Engineer: A helix of the target presents a leucine right beside an arginine, and our nanobody sits over it. The target is a transcriptional regulator from Oxalobacteraceae, possibly just one domain of it.

Target: MYSYKFDFKLPRMETSIEKACRLLGGQTELADKVGVTPQAVQQWVARKSAPAERCLAIEDATGGAVSRFDLRPDIYGQPA

Starting nanobody: EVQLVESGGGLVQAGGSLRLSCVASGIDISDTDLAWYRQPPGNERDWVATIHGDVTIYADSVKGRFTVSRDNAKNTLYLQMNSLEPEDTATYYCWDLDNDIWGQGTLVTVSS

Backbone model:
Amino acid sequence: MYSYKFDFKLPRMETSIEKACRLLGGQTELADKVGVTPQAVQQWVARKSAPAERCLAIEDATGGAVSRFDLRPDIYGQPA
Amino acid sequence: EVQLVESGGGLVQAGGSLRLSCVASGIDISDTDLAWYRQPPGNERDWVATIHGDVTIYADSVKGRFTVSRDNAKNTLYLQMNSLEPEDTATYYCWDLDNDIWGQGTLVTVSS
């Protein structure tokens, strides 16, 4: 993981799970809000994919700023 | 050049209120993801709140007590802090999440 304090590099595309972490102040805070370990969130970031069963919790934790459609478009499709 | 200048900190008794300001230049805060962080004495920085578009998100420790808002005409981000507790004692930073820039911080001391 490159950014282990607030050293974001803007030239690359930010994934939806990375955005969720950024908006919530990091991987640990997202983990606390979703009820998982920080290691689980770290794995999601590394794989660029959240488990389908966590998408609604992540959406709720971010107040809708990162939606289930952003996280797993392969499962939820695109919003209408 | 992007600059953020925090102000409004000071000494306040527990149960009191303060409003912090973050005046921005070099960016348009209406288009920017912004956050408040705080660093308690001798500890690492903790996330407090984020504003993304019209969405505001709060750390659980401050939810219901703190409110983030913007005044786009003044290019200023605010943190309204109510029901302050000694554990809220920290240097508060405004943070531009898009550019990864923060200000010098403003100290809030909450006495019992």
């Amino acid at each position: 993981m490159y950014s282990y304090k607030f050293d974001f590099k803007l030239p690359r595309m930010e994934t939806s799970i990375e955005k969720a972490c950024r908006l919530l102040g990091g991987q640990t805070e997202l983990a606390d809000k979703v009820g998982v370990t920080p290691q689980a969130v770290q794995q999601w970031v590394a794989r660029k994919s959240a488990p389908a069963e966590r998408c609604l919790a992540i959406e709720d934790a971010t107040g809708g700023a990162v939606s289930r459609f952003d996280l797993r478009p392969d499962i939820y499709g695109q919003p209408a | 050049e992007v600059q953020l200048v925090e102000s409004g900190g000071g000494l306040v008794q527990a149960g009191g209120s303060l409003r912090l300001s973050c005046v921005a230049s070099g960016i348009d805060i209406s288009d920017t993801d912004l956050a408040w962080y705080r660093q308690p004495p001798g500890n690492e920085r903790d996330w407090v709140a984020t504003i993304h578009g019209d969405v505001t998100i709060y750390a659980d420790s401050v939810k219901g007590r703190f409110t983030v808002s913007r005044d786009n005409a003044k290019n200023t981000l605010y943190l309204q802090m109510n029901s302050l507790e000694p554990e809220d004692t920290a240097t508060y930073y405004c943070w531009d999440l898009d550019n990864d820039i923060w200000g010098q911080g403003t100290l809030v001391t909450v006495s019992s």

How do they meet?

Analyst: Every structure and outcome here comes from a prediction model, with nothing measured at the bench. Numbering runs sequentially along each chain, without an antibody scheme. That leucine is target L23, touched by binder D33, T50 and H52. Binder D33 and D98 form salt bridges with target R22, and binder D60 with target K33. Framework W47 covers target L24, G25, E29 and K33. Each mutant is compared with the incumbent, the best design so far.

Engineer: Take D28L+V55I. Binder D28 in CDR1 has no lasting contact, and V55 in CDR2 rests on target G63.

Analyst: The pair is predicted to be advantageous and becomes the incumbent. I55 keeps G63 and also reaches target A65, while L28 stays clear. The extra methyl group plausibly covers more of this loop, though the changes come together.

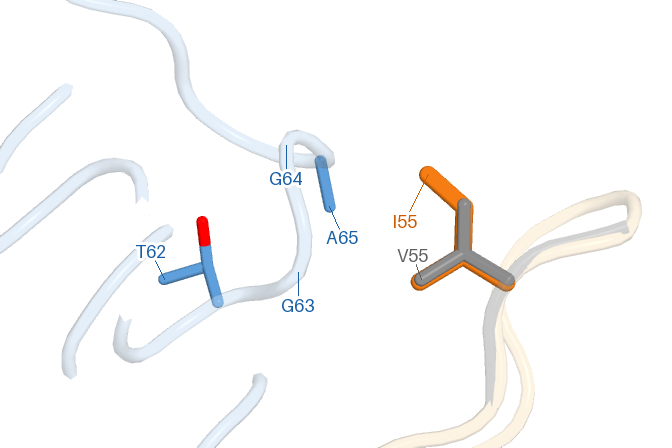
V55I beside target loop T62 to A65, with the old side chain gray, the new one orange and target residues blue. Each close-up shows one of several predicted models, with close polar atoms joined by dashes; some don't hold up in repeat predictions, and the text doesn't count them.

Engineer: What about I55V+N99R? I55 touches target G63 and A65, and N99 in CDR3 lies against target K9.

Analyst: This mutant is far less likely to bind, by the model, which finds no reliable pose. Valine shortens the reach and arginine may repel K9, but either could be responsible.

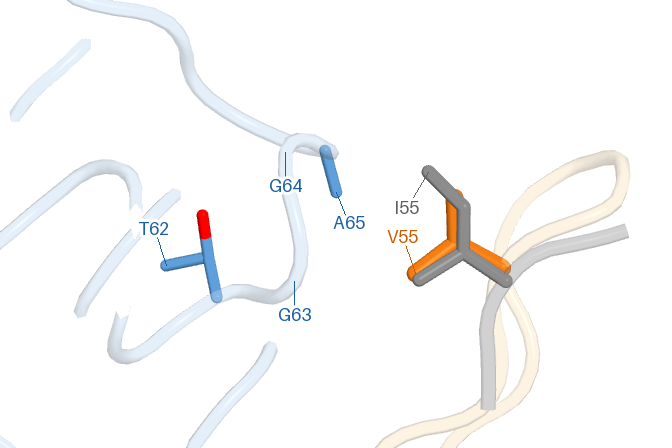
I55V beside target T62, G63, G64 and A65.

Engineer: And D33P+I57V+L97M+D100E? D33 contacts target R22 and L23, I57 meets L24 and T62, L97 grazes R22 and L23, and D100 has no steady partner.

Analyst: Together they are predicted to be severely damaging, and the complex is uncertain. Proline cannot form the salt bridge, which makes it one suspect among several.

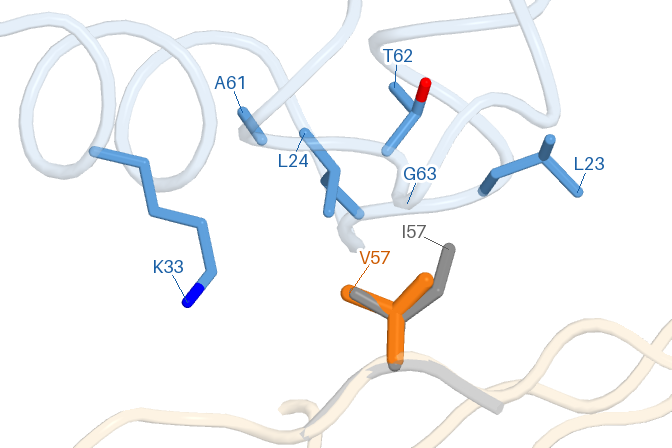
I57V, overlaid on the earlier pose, with target L23, L24, K33 and A61 to G63.

Engineer: D33E+L97A alters the acid paired with target R22 and the leucine brushing R22 and L23.

Analyst: By the model, it is much less likely to bind, with no dependable placement. The charge survives, so perhaps the acid's length matters, or the leucine's bulk.

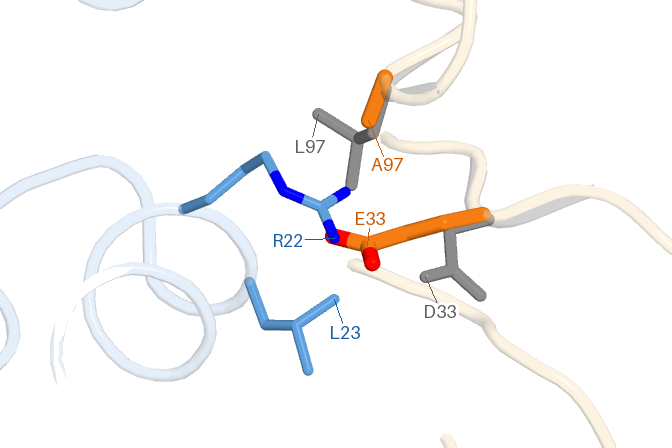
D33E and L97A, overlaid on the earlier pose, with target R22 and L23.

Engineer: How does H52Q fare? This CDR2 histidine touches target L23 and A65.

Analyst: It is predicted to be highly damaging on its own. No convincing pose emerges. A flat ring probably fits against these nonpolar residues better than a flexible amide does.

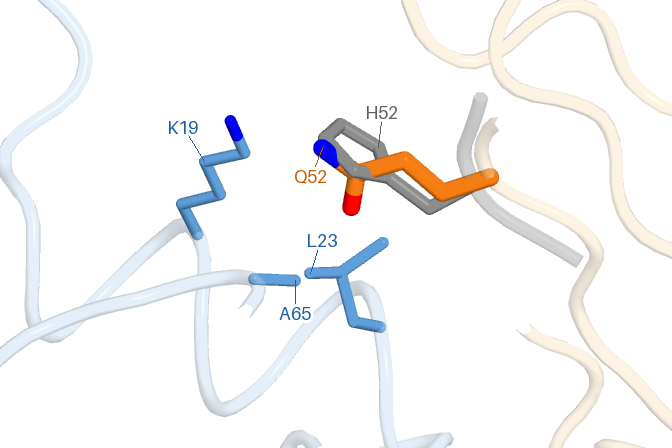
H52Q with target K19, L23 and A65.

Engineer: Consider L97P, where the CDR3 leucine only skims target R22 and L23.

Analyst: The mutant is far less likely to bind, by the model, and cannot be placed with confidence. Such light contact hardly explains that. Proline may distort the backbone leading into CDR3.

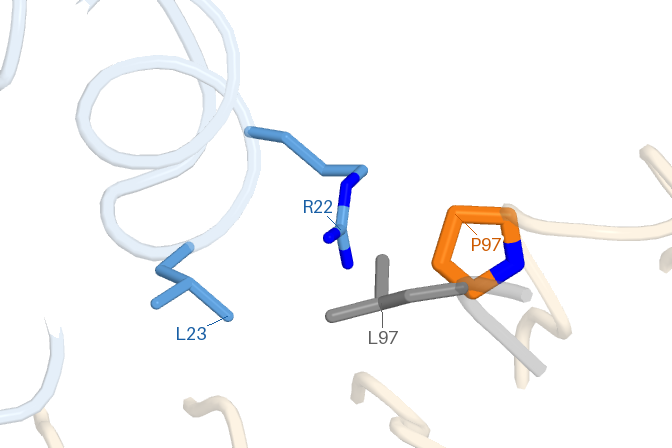
L97P near target R22 and L23.

Engineer: I57F puts a ring where CDR2's isoleucine meets target L24 and T62.

Analyst: That is predicted to be damaging, and the pose becomes unreliable. Phenylalanine stays hydrophobic but may be too broad and rigid for the space.

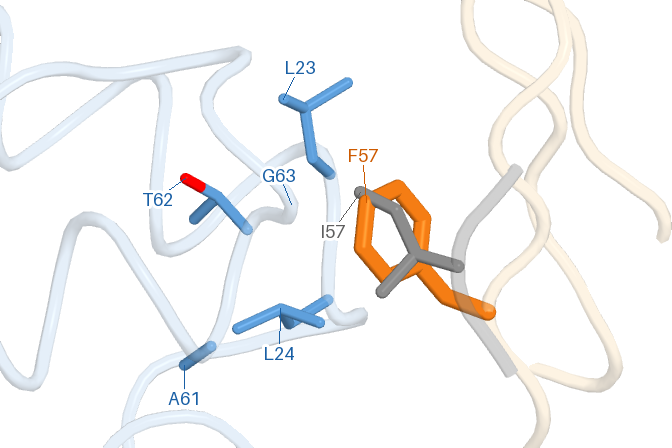
I57F with target L23, L24 and A61 to G63.

Engineer: What does I55V do alone, given the isoleucine's contacts with target G63 and A65?

Analyst: It makes the nanobody less likely to bind, by the model. V55 touches only G63, the pose shifts, and binder D98 loses its salt bridge to target R22. This supports isoleucine as a source of the earlier gain. The drop is smaller than with I55V+N99R, suggesting that the arginine adds its own cost.

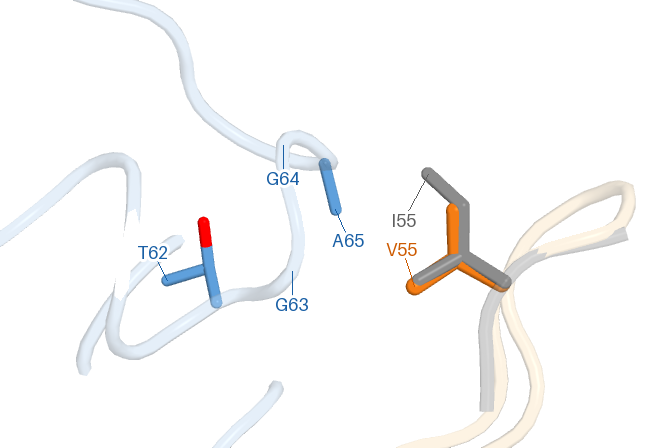
I55V against target loop T62 to A65.

Engineer: Now T32H+D98N. T32 in CDR1 has no regular contact, while D98 in CDR3 pairs with target R22.

Analyst: The pair is predicted to be tolerated, about level with the incumbent, which stays. H32 finds no partner and N98 merely grazes R22. That salt bridge looks dispensable here, perhaps because binder D33 still offers R22 an acid.

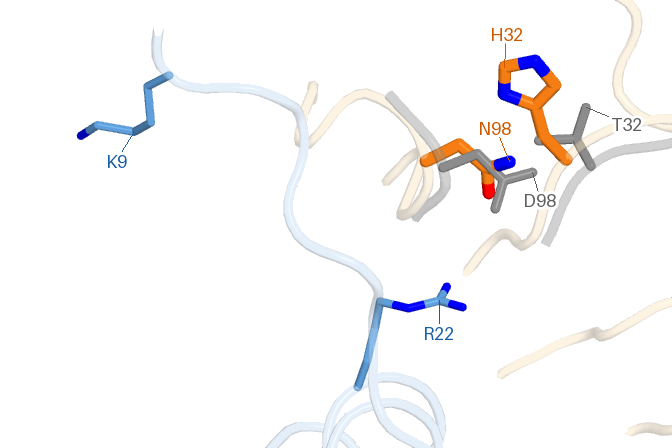
D98N and T32H with target K9 and R22.

Engineer: What of D33T+T50F+Y58R+N99P? D33 contacts target R22 and L23, and T50 touches L23 and hydrogen-bonds to its backbone. Y58's backbone bonds to target K33, and N99 touches K9.

Analyst: The model rates it far less likely to bind and gives no trustworthy pose. Both the acid at 33 and the hydroxyl at 50 disappear, but blame cannot be assigned.

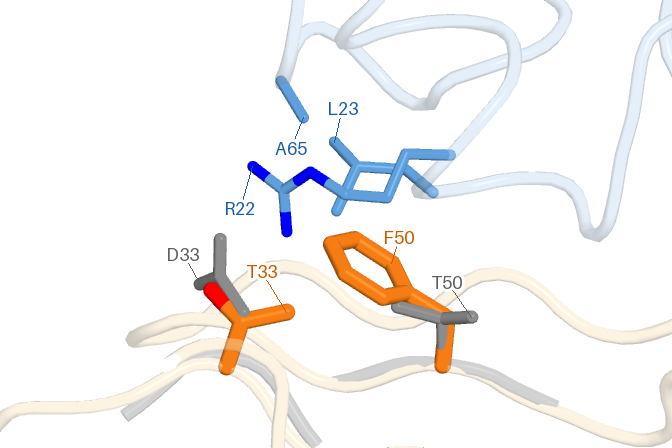
T50F and D33T, overlaid on the earlier pose, with target R22, L23 and A65.

Engineer: I55T+N99R replaces the residues touching target G63, A65 and K9.

Analyst: It is predicted to be very damaging, leaving the arrangement unresolved. Threonine is shorter and more polar than isoleucine, and arginine may again repel K9. Neither is isolated.

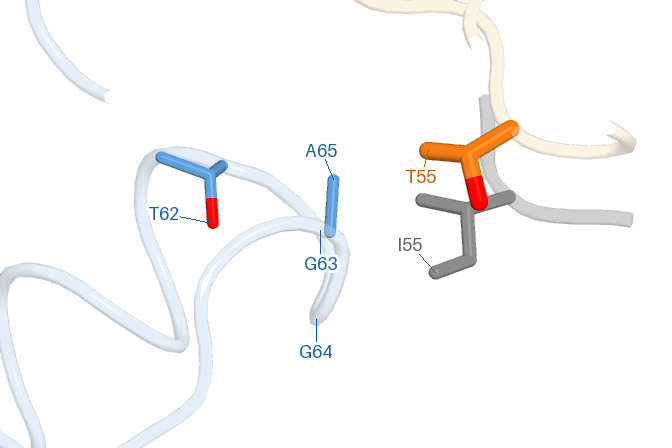
I55T beside target T62 to A65.

Engineer: I57L just moves a branch in the side chain touching target L24 and T62. What happens?

Analyst: This mutant is more likely to bind, by the model, and takes over as incumbent. L57 keeps both contacts and adds target L23. Binder W47 gains contact with target E29, although D98 loses its bridge to R22. Branching farther from the backbone seems to suit this hydrophobic patch.

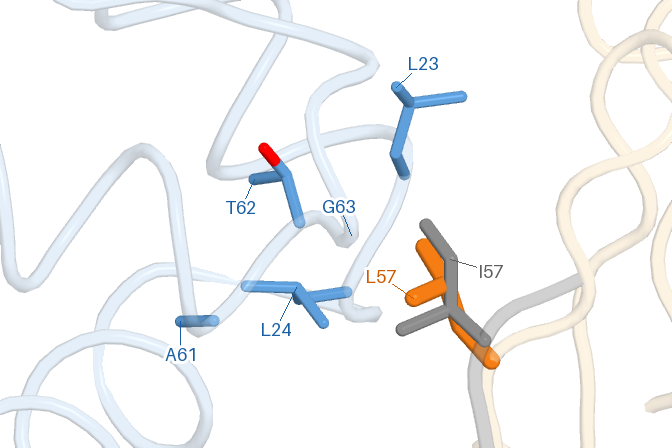
I57L with target L23, L24 and A61 to G63.

Engineer: Then L57T+A59K? L57 contacts target L23, L24 and T62, and its CDR2 neighbour A59 brushes E29.

Analyst: The combination is predicted to be strongly damaging, with no credible pose. Lysine might seem to complement E29, but any benefit is outweighed, possibly by lost hydrophobic contact at 57.

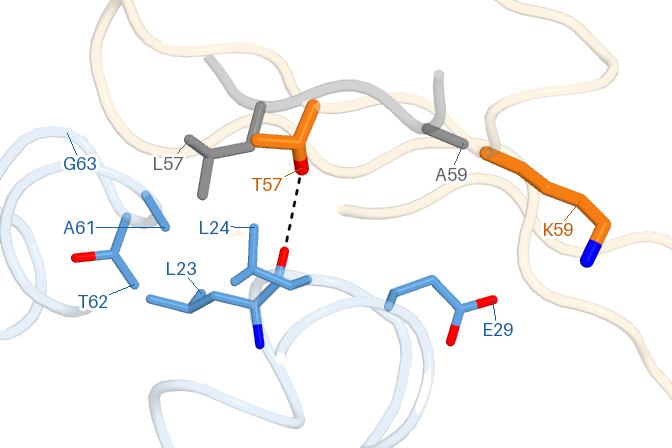
L57T and A59K with target L23, L24, E29 and A61 to G63.

Engineer: Take I55L+Y58L+A59G+L97M. I55 touches target G63 and A65, Y58 bonds to K33, A59 skims E29, and L97 now leans on R22.

Analyst: By the model, this one is less likely to bind. L55 keeps the loop contacts and M97 touches both R22 and L23, but L58 only grazes K33 and G59 has no steady contact. The lost hydrogen bond uses backbone atoms, so a local shift or loosening may be involved.

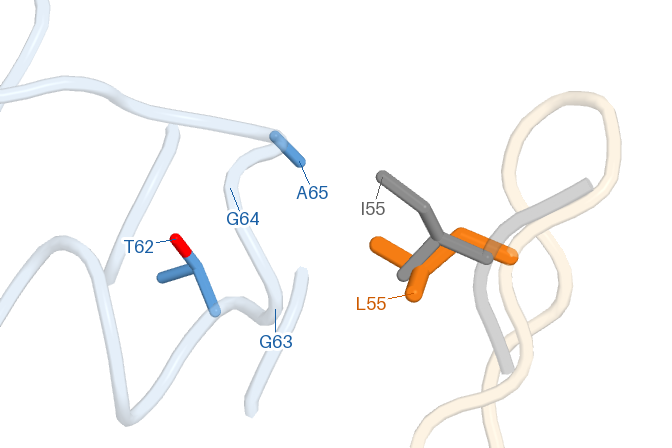
I55L beside target T62 to A65.

Engineer: I29V+G53E+D54E+D100N spans all three CDRs, at positions with no lasting target contact.

Analyst: The set is predicted to be advantageous and is the new incumbent. None of the new residues makes steady contact either, but binder D98 regains its bridge to target R22. An indirect effect on loop shape or charge is possible, and no single change earns the credit.

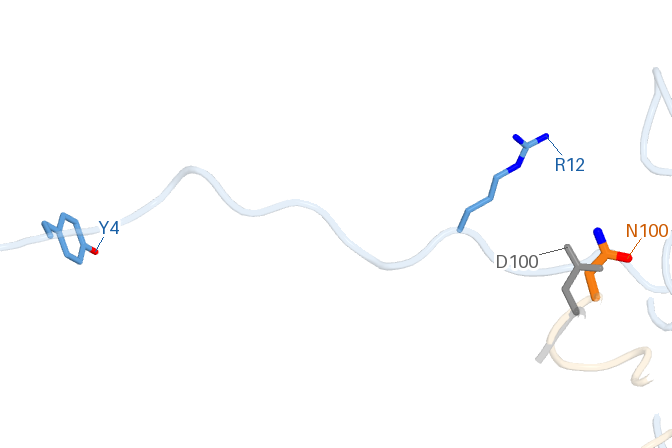
D100N with target Y4 and R12.

Engineer: How about H52D+L97Q? H52 meets target L23 and A65, and L97 meets R22.

Analyst: It is much less likely to bind, by the model, and its placement is uncertain. Aspartate against nonpolar residues looks unfavorable, consistent with H52Q, though glutamine at 97 may contribute.

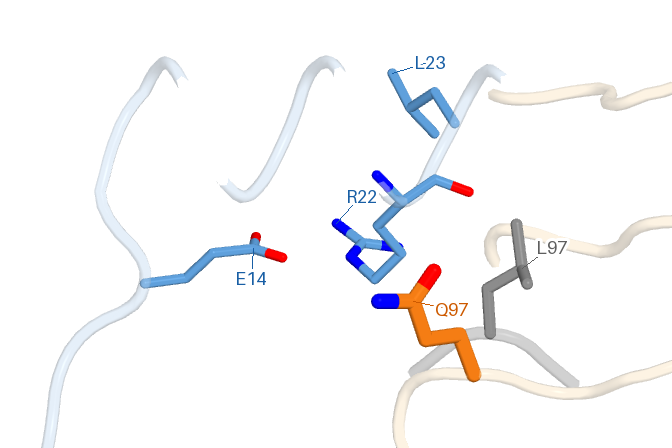
L97Q, overlaid on the earlier pose, with target E14, R22 and L23.

Engineer: L57N puts an amide in place of the leucine touching target L23, L24 and T62.

Analyst: That alone is predicted to be severely damaging, and no firm pose remains. Asparagine roughly shares leucine's shape, so polarity is the likely problem.

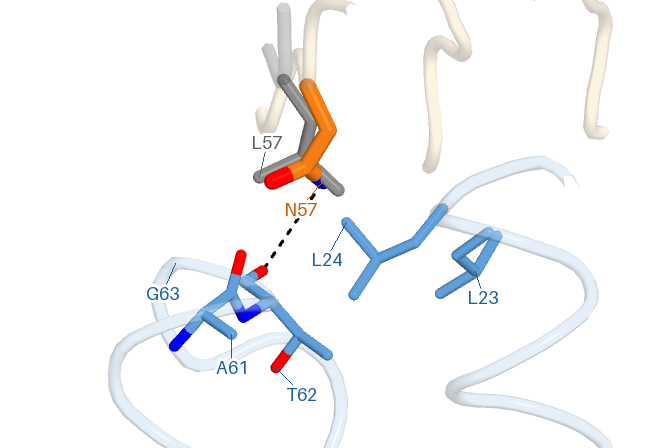
L57N with target L23, L24 and A61 to G63.

Engineer: And T56L+L57I+D98N+N100D? L57 contacts target L23, L24 and T62, D98 pairs with R22, and T56 and N100 have no steady partners.

Analyst: The mutant is less likely to bind, by the model. I57 retains only T62, N98 just brushes R22, and L56 and D100 stay clear. This fits a preference for leucine at 57 without isolating it.

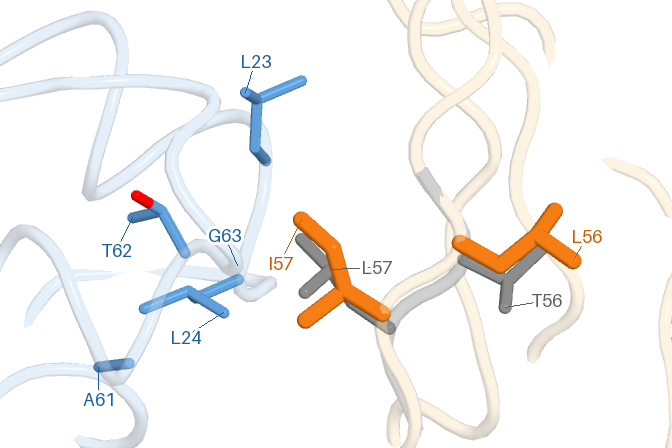
L57I and T56L with target L23, L24 and A61 to G63.

Engineer: Consider D33S+H52V+I55Y+L97Y. D33 contacts target R22 and L23, H52 meets L23 and A65, I55 covers G63 and A65, and L97 touches R22.

Analyst: These are predicted to be heavily damaging, with no believable pose. Losing the acid and the histidine, or crowding by the tyrosines, could each contribute.

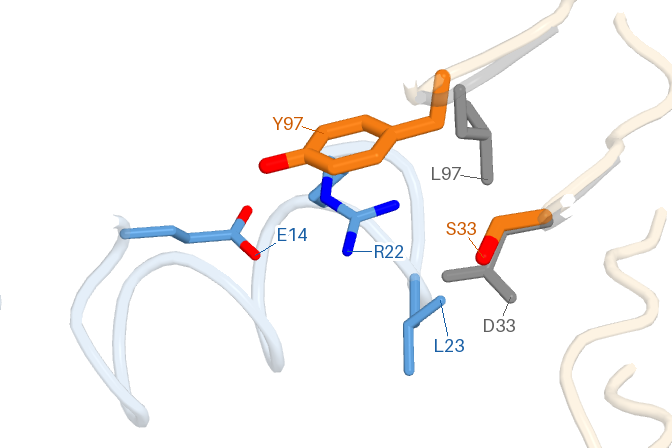
L97Y and D33S, overlaid on the earlier pose, with target E14, R22 and L23.

Engineer: Which design comes out best overall?

Analyst: The one carrying D28L+I29V+G53E+D54E+V55I+I57L+D100N. It is far more likely to bind than the start, by the model, though its predicted interface is only moderately confident.

Final nanobody: EVQLVESGGGLVQAGGSLRLSCVASGILVSDTDLAWYRQPPGNERDWVATIHEEITLYADSVKGRFTVSRDNAKNTLYLQMNSLEPEDTATYYCWDLDNNIWGQGTLVTVSS

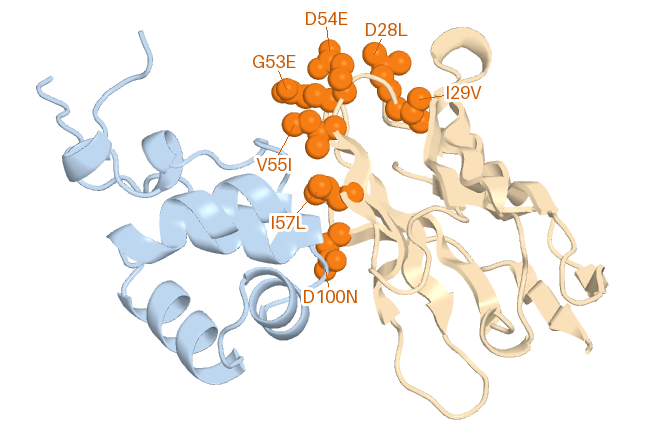
The final complex, with the target pale blue, the binder pale orange and side chains that differ from the start as orange spheres.

Engineer: So what does this target want from a binder?

Analyst: The predictions favor close hydrophobic coverage of target L23, L24 and the T62 to A65 loop, using leucine at binder 57, isoleucine at 55 and the histidine ring at 52. Binder W47 and T50 complete that surface, with T50 also bonding to L23's backbone. Around it, binder D33 pairs with target R22, while D60 and the backbone of Y58 hold target K33. Every mutant replacing D33 fares badly, though always alongside other changes, whereas D98 appears more negotiable. The predictions disfavor polar or aromatic residues at 57, valine at 55, glutamine at 52, proline in place of L97 and, less certainly, arginine at 99 near target K9.